# Nanobody edits against a DUF2294 protein

The target was a DUF2294 domain-containing protein from Actinomycetota, possibly a single domain of it.

Target sequence: MAIADGPLDGEALLSAITDAMIGLHERYYHRPPVTAKCQLMGDDLLACVLGSVYTDVEKTLIEIERAPIVQDNRNAFQRAMEGRFISAVETLSGRAVVLFISSHNIGPDLEVELFFFADPP

Starting nanobody, numbered sequentially: QVQLQESGGGLVQPGGSLRLSCAASGDTSNIAVVGWYRQAPGHQRELVAVKGERSSPTYTESVKGRFTISRDNARKMVYLQMNSLKPEDTAVYYCNAVSLDLAGLKFEKEQYWGQGTQVTVSS

Modelled complex:
């Protein structure tokens, strides 16, 4: 039965956010990251690191020295997805996100999603 | 709507083992995370173990290496294998599920709880 809608905290929150980050990549980019880890740093910064995010097509483009195309595509995708990433984090944590930063690295293949919360819990 | 029903609790001696089961019914398609919590008399309910649909399980420090959470989606079951039980593990154990529908632009979270099953570890 549904008892409470309250926000999650601790390891339950981190597990739920990690699952959501993987699920959003799977649903909207059709390729989940191979690794994912989320951690709350201090009171107000949530960091998620996703590994091996590039599709086979993107890997081929990188191999033939067309990495700027991949970077442009990923930047545009992350801008399109920003609302979904923020909404998942806000819904699960019950905290407002005041700044979201997303960055990708061509080698090693890593994506970083940073969420800065408003006021402490 | 999701309903959760725990079973498998009981009385066990220190060092013993129990396997808790949690049967889920209803619409389970958006269950992202399942977990086990416990509450001893006079204490707050605390997390024991949690497993995401897509992520690895995490355990509270006091049960690492002794407890294992697992999930059988085909049977709609969640399990907690509890080994090397100690008197401090005595509590009512609750199954928990968190749903989050990732479709669309605005998300809603629901949590579901079972009624609990008593685990008593005493000599």
């Amino acid at each position: 039965m549904a008892i409470a809608d309250g926000p999650l905290d601790g390891e339950a929150l981190l597990s739920a956010i990690t699952d959501a980050m993987i699920g959003l990549h799977e649903r909207y980019y059709h390729r989940p990251p191979v690794t994912a880890k989320c951690q709350l740093m201090g009171d107000d910064l949530l960091a998620c690191v996703l590994g091996s995010v590039y599709t086979d097509v993107e890997k081929t483009l990188i191999e033939i020295e067309r990495a700027p195309i991949v970077q442009d595509n990923r930047n545009a995708f992350q801008r399109a997805m920003e609302g979904r990433f923020i909404s998942a984090v806000e819904t699960l944590s019950g905290r407002a996100v005041v700044l979201f930063i997303s960055s990708h690295n061509i080698g090693p293949d890593l994506e970083v999603e940073l969420f800065f919360f408003a006021d402490p819990p | 709507q999701v309903q959760l029903q725990e079973s498998g609790g009981g009385l066990v001696q220190p060092g013993g083992s129990l396997r808790l089961s949690c049967a889920a019914s209803g619409d389970t398609s958006n269950i992202a995370v399942v977990g086990w919590y416990r509450q001893a008399p006079g204490h707050q309910r605390e997390l024991v173990a949690v497993k995401g649909e897509r992520s690895s399980p995490t355990y509270t420090e006091s049960v690492k290496g002794r407890f294992t959470i697992s999930r059988d989606n085909a049977r709609k079951m969640v399990y907690l294998q509890m080994n090397s039980l100690k008197p401090e593990d005595t509590a009512v154990y609750y199954c928990n599920a968190v749903s989050l529908d990732l479709a669309g632009l605005k998300f809603e979270k629901e949590q579901y709880w079972g009624q609990g099953t008593q685990v008593t570890v005493s000599s």

Every structure and binding outcome here was computed, and nothing was measured experimentally.

## CDR3 and the neighbouring loops

In the K109->L, Y112->I mutant, predicted recognition of the target was far poorer than in the baseline, the starting nanobody. K109 had hydrogen-bonded to the backbone of target G6 and rested against L8, T91 and L92, while Y112 only grazed the target's N-terminus. The mutant had no reliable pose. Leucine cannot donate lysine's side-chain bond, which may have mattered.

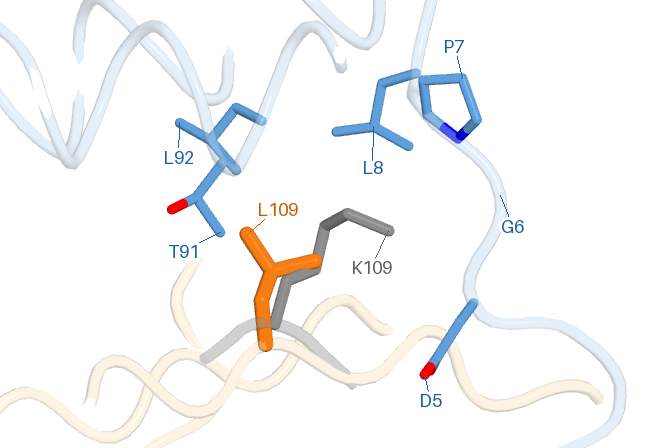
K109->L laid onto the baseline pose near target G6, L8, T91 and L92, with the old side chain gray, the new one orange and target residues blue. In every panel, a dashed line is a polar contact in that particular model; only those that persist from model to model count as bonds in the text.

L102->I with G104->L sharply impaired predicted binding. L102 had lain against target A20, G23 and L24, and both positions had made backbone bonds to target Y28, with G104 also bonding to R84. No dependable pose remained, so neither the branching at 102 nor the bulk at 104 could be singled out.

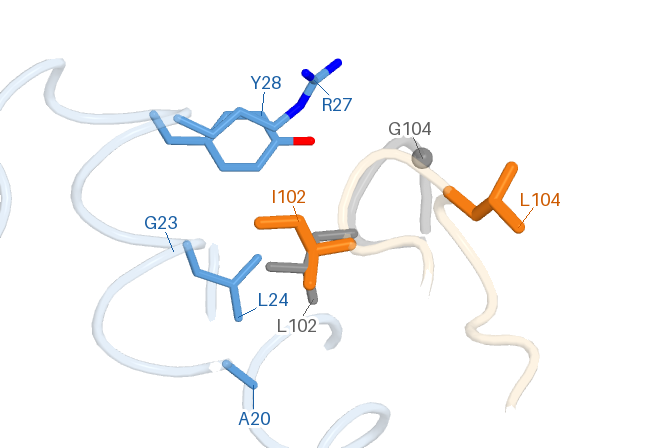
L102->I and G104->L near target A20, G23, L24 and Y28.

For the V50->H, E108->N mutant, the modelled interface bound far worse. V50 in CDR2 had fitted against target A12 and S15, whereas E108 scarcely reached T91. The pose became uncertain, perhaps because a polar ring was too large for that close approach to the helix.

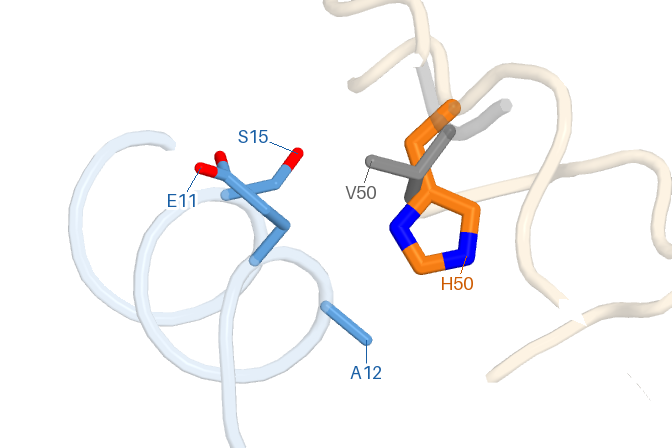
V50->H near target E11, A12 and S15.

V33->Y with L105->I made the binder far inferior to the baseline in predicted binding. V33 in CDR1 had touched target A16, and L105 had leaned on R84. Tyrosine may have been too big to face a helix surface of small residues, but no trustworthy pose was available to check this.

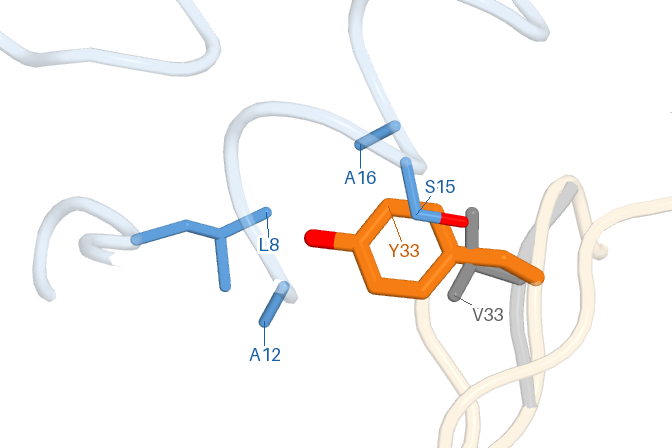
V33->Y laid onto the baseline pose near target A12, S15 and A16.

Given F107->W and Y112->K, predicted binding dropped. F107 had covered target R84, S87 and A88. Tryptophan reached L24 as well and formed hydrogen bonds to R84, S87 and T91, while K112 found no lasting partner. However, binder L102 left target G23 and L24 for R84, and G104 lost its R84 bond, so the larger ring may have displaced its own loop.

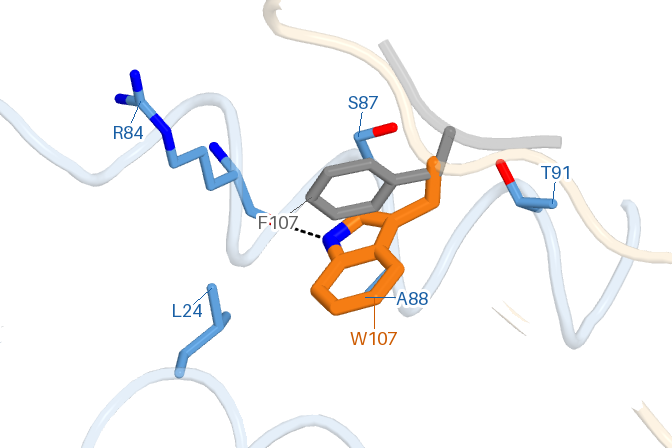
F107->W near target L24, R84, S87, A88 and T91.

With G104->R and E110->Q included, the binder was expected to underperform the baseline. Glycine's backbone had bonded to target Y28 and R84, and E110 had sat near the like charge of target D5. Arginine might have been repelled by target R84, outweighing any relief at 110, but the pose was too uncertain to tell.

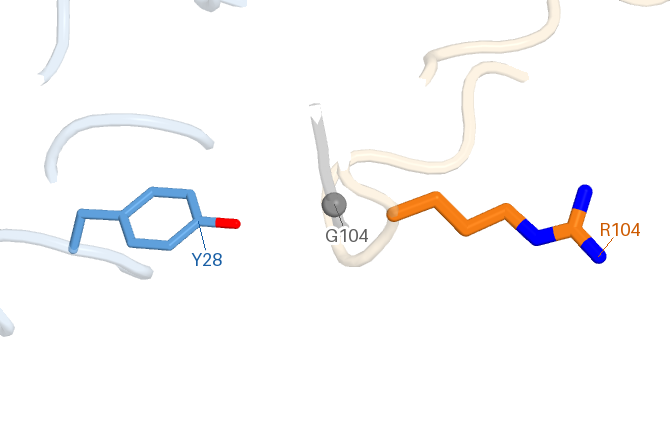
G104->R near target Y28.

In the A32->Q, Q111->D mutant, predicted recognition was much poorer. A32 had only brushed target D19, and Q111 had bonded to the backbone of target G6. No reliable pose emerged. Aspartate is shorter, lacks the amide donor and would bring negative charge toward target D5, all plausible costs.

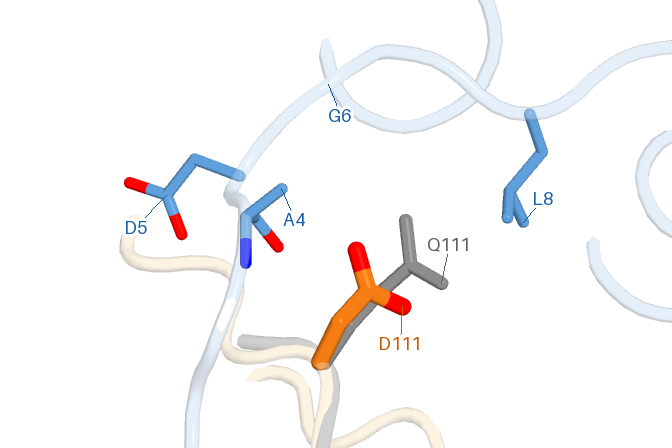
Q111->D laid onto the baseline pose near target D5, G6 and L8.

## CDR2, CDR1 and CDR3 along the target helices

S55->G with E110->Q greatly impaired predicted binding. Glycine removed the side chain that had touched target T18 and may have loosened CDR2, while glutamine removed the charge near target D5. The pose was unresolved. Both mutants containing E110->Q had lost ground, though neither isolated it.

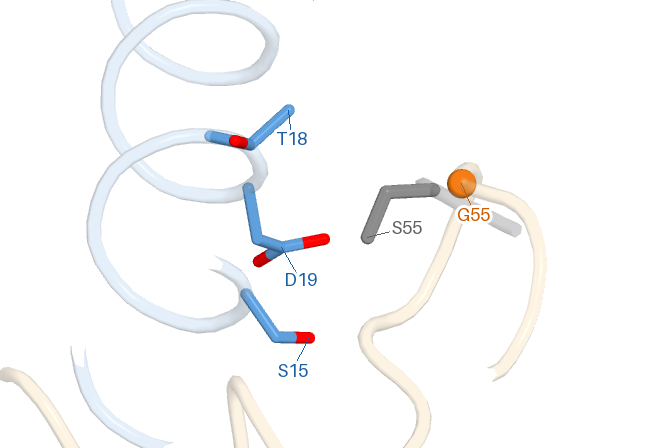
S55->G near target S15, T18 and D19.

For the E53->S, F107->P mutant, the modelled interface bound better. Serine kept the backbone bond to target D19 and added a side-chain bond, replacing an acid that had sat beside another acid. Proline retained target S87 and A88 but gave up R84. Binder V33 gained target S15, while R54 lost G23 and G104 lost its R84 bond. Charge relief was a plausible explanation, and both edits entered the baseline.

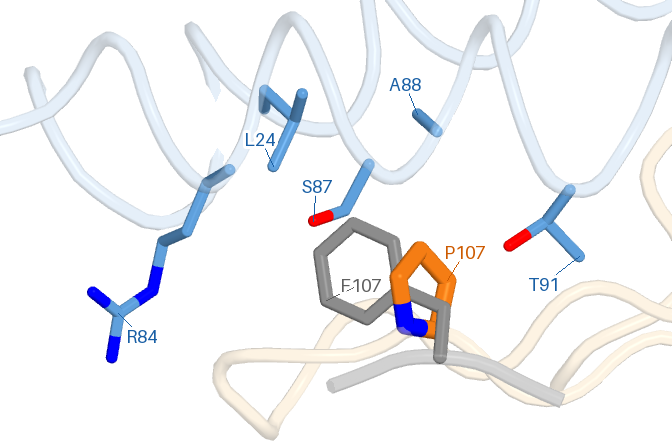
F107->P near target R84, S87 and A88.

V33->T with L105->E made the binder superior to the baseline in predicted binding. Threonine, close to valine in shape, kept target S15 and A16. Glutamate gave up leucine's packing on target R84 and the backbone bond to S87, though its charge might have complemented R84 at a distance. Binder G104 regained its R84 bond, and framework L47 met target E11. Both edits were carried forward.

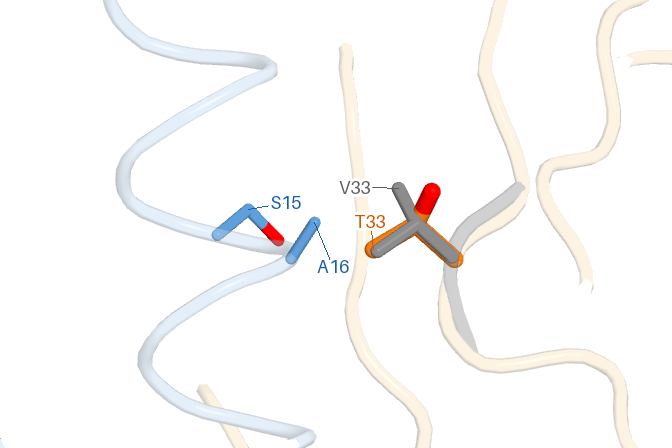
V33->T near target S15 and A16.

Given G52->N and S55->N, predicted binding fell steeply. G52 had made a backbone bond to target S15, and S55 had by now only skimmed S15 and T18. N52 bonded to S15 through its side chain and touched D19, while N55 bonded to the backbone of target A36. Yet binder S53 lost its backbone bond to D19, suggesting that the new bonds came at the expense of CDR2's fit.

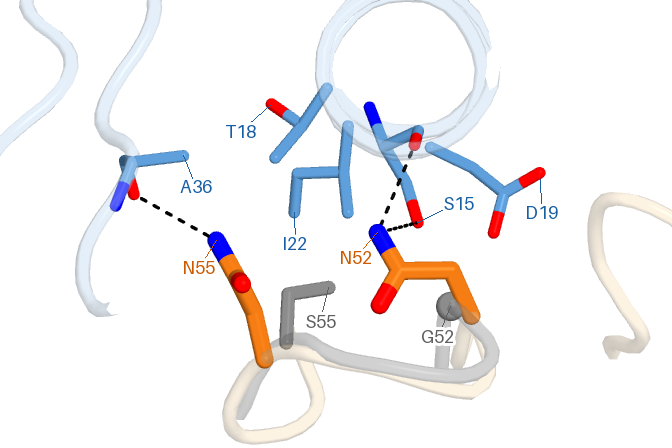
G52->N and S55->N near target S15, T18, D19 and A36.

With G104->L and P107->I included, the binder was expected to outbind the baseline. Isoleucine kept target S87 and A88 and added backbone bonds to S87 and T91, possibly helped by restoring the amide hydrogen that proline lacks. L104 lost glycine's bond to target R84, while binder K109 gained contact with T91 and Q111 bonded to D5. Both edits joined the baseline. Leucine was thus tolerated at 104 here, which cast suspicion on L102->I in the earlier pairing.

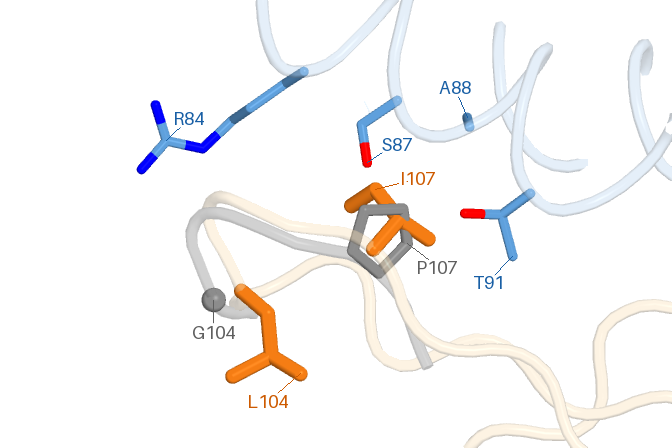
P107->I and G104->L near target R84, S87, A88 and T91.

## The target's N-terminal loop and the edge of CDR3

In the G52->Y, Q111->Y mutant, predicted recognition was far poorer. Y52 traded glycine's bond to target S15 for one to A12 and spread over S15, A16 and D19. Binder A32 and T33 lost their contacts with those three residues, as though the ring had crowded CDR1 out. Y111 lay on target G6 and P7 but forfeited glutamine's bonds to D5 and G6 and its contact with L8.

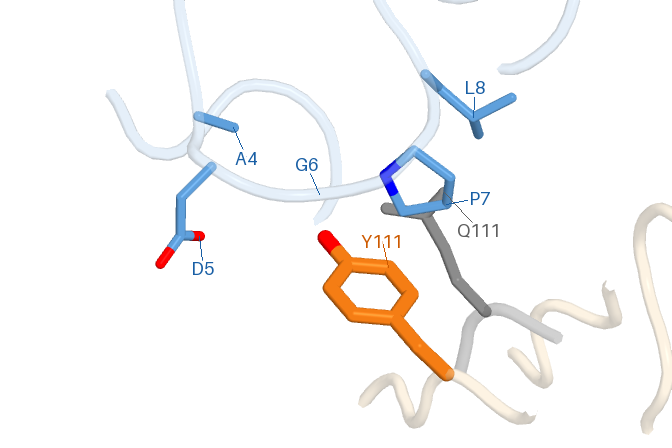
Q111->Y near target D5, G6, P7 and L8.

K106->L with E108->Y left predicted binding about where it was. Old and new side chains alike hardly reached target S87 and T91, consistent with peripheral positions. Nearby, binder I107 gained target L24 and R84, L102 lost A20, and a backbone bond to T91 passed from I107 to K109. The baseline was retained.

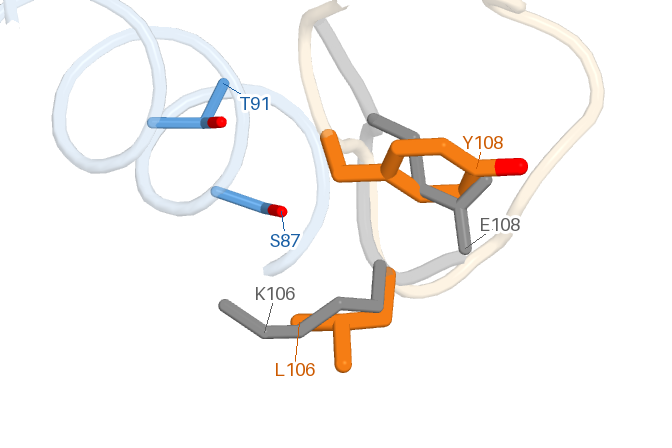
K106->L and E108->Y near target S87 and T91.

## The helix around target D19

For the S55->L, L104->P mutant, the modelled interface bound worse. Leucine settled against target T18 and I22, which serine had hardly engaged, and P104 gained a backbone bond to target R84. Although binder S53 added a bond to D19, G52 lost its bond to S15 and R54 lost its backbone bond and packing with D19. The extra bulk may have shifted CDR2.

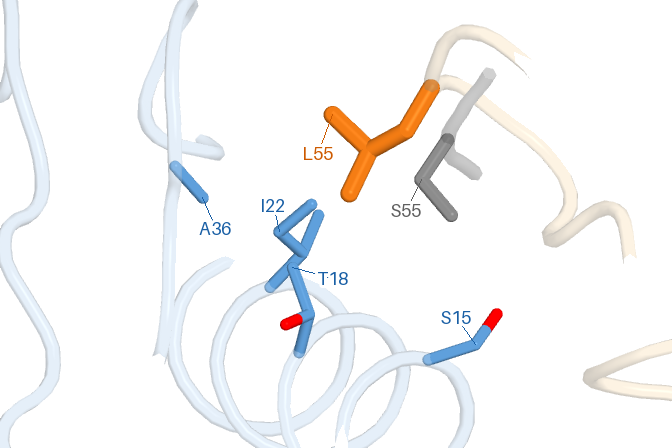
S55->L near target S15, T18 and I22.

S53->N with R54->V made the binder inferior to the baseline in predicted binding. N53 kept the backbone bond to target D19 and added a side-chain one. Arginine had formed salt bridges with target D19 and E26 and stretched along I22 and G23, whereas valine touched only I22. Binder G52 also lost its S15 bond. The missing salt bridges seemed the likeliest cost.

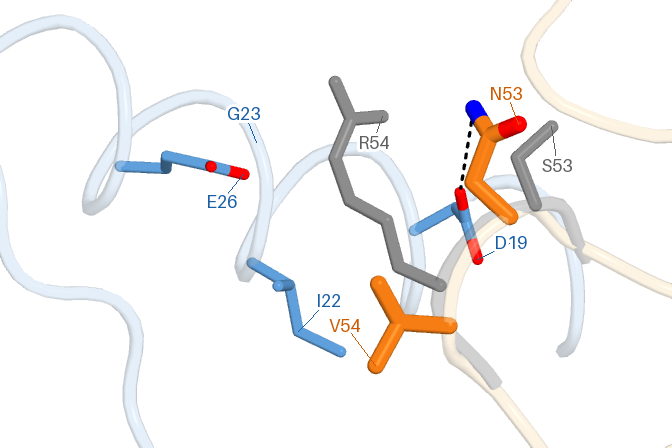
R54->V and S53->N near target D19, I22, G23 and E26.

Given L102->V and E105->L, predicted binding dropped sharply. Valine held only target L24, losing A20, G23 and the backbone bond to Y28, and binder A103 lost its Y28 bond too. Position 105 stayed marginal beside target R84. Since earlier baselines had tolerated leucine at 105, the shortened side chain at 102 was the stronger suspect.

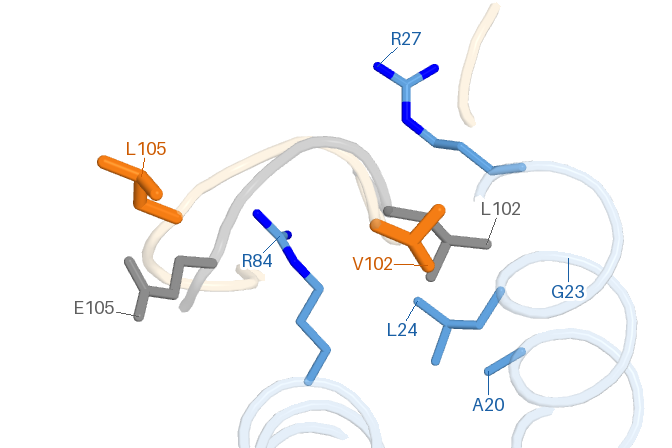
L102->V and E105->L near target A20, G23, L24 and R84.

With G52->P and S53->D included, the binder was expected to underperform the baseline. Proline touched target S15 and D19 but lost glycine's backbone bond to S15. D53 kept its backbone bond to target D19 while bringing an acid back beside it. Binder A32, T33 and V50 each lost a helix contact, suggesting a looser fit.

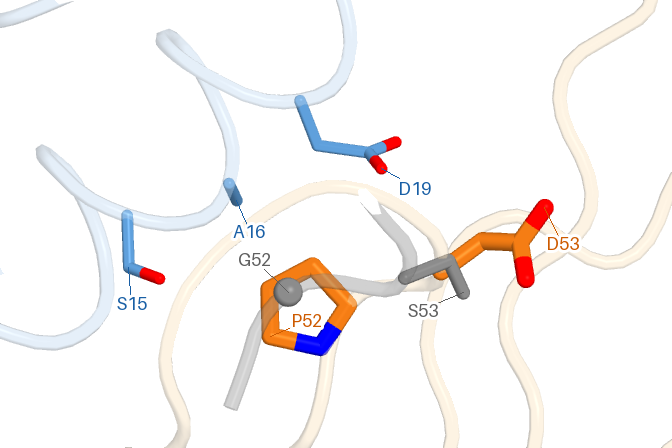
G52->P and S53->D near target S15, A16 and D19.

## The final complex

The best design was the baseline reached with G104->L and P107->I. It differed from the start by V33->T, E53->S, G104->L, L105->E and F107->I, and had far better predicted binding and a confidently modelled interface.

Final nanobody: QVQLQESGGGLVQPGGSLRLSCAASGDTSNIATVGWYRQAPGHQRELVAVKGSRSSPTYTESVKGRFTISRDNARKMVYLQMNSLKPEDTAVYYCNAVSLDLALEKIEKEQYWGQGTQVTVSS

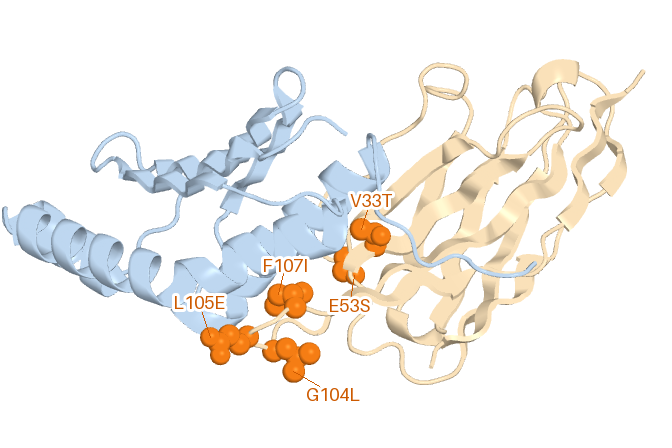
The whole final complex, with the target pale blue, the binder pale orange and side chains that differ from the start as orange spheres.

## What the target wants

Because edits came in pairs, preferences at single positions remain inferences. Along the target helix from E11 to E26, the predictions favored small binder residues: threonine at 33, valine at 50, glycine at 52 and serines at 53 and 55. These appeared to let CDR2's backbone bond to target S15 and D19, while binder R54 supplied positive charge for D19 and E26.

In CDR3, they favored leucine at 102 against target A20, G23 and L24, and isoleucine at 107 against S87 and A88. Binder K109 and Q111 provided hydrogen-bond donors for the backbone of target G6. Positions 106 and 108 tolerated change, and the favored L104 and E105 made little direct contact.

The predictions argued against bulk at 33, 50 or 55, replacing G52 or R54, an acid at 53, beta-branching at 102, tryptophan at 107, and losing the bonds from 109 and 111. New contacts repeatedly failed to improve predicted binding when neighbouring residues lost theirs.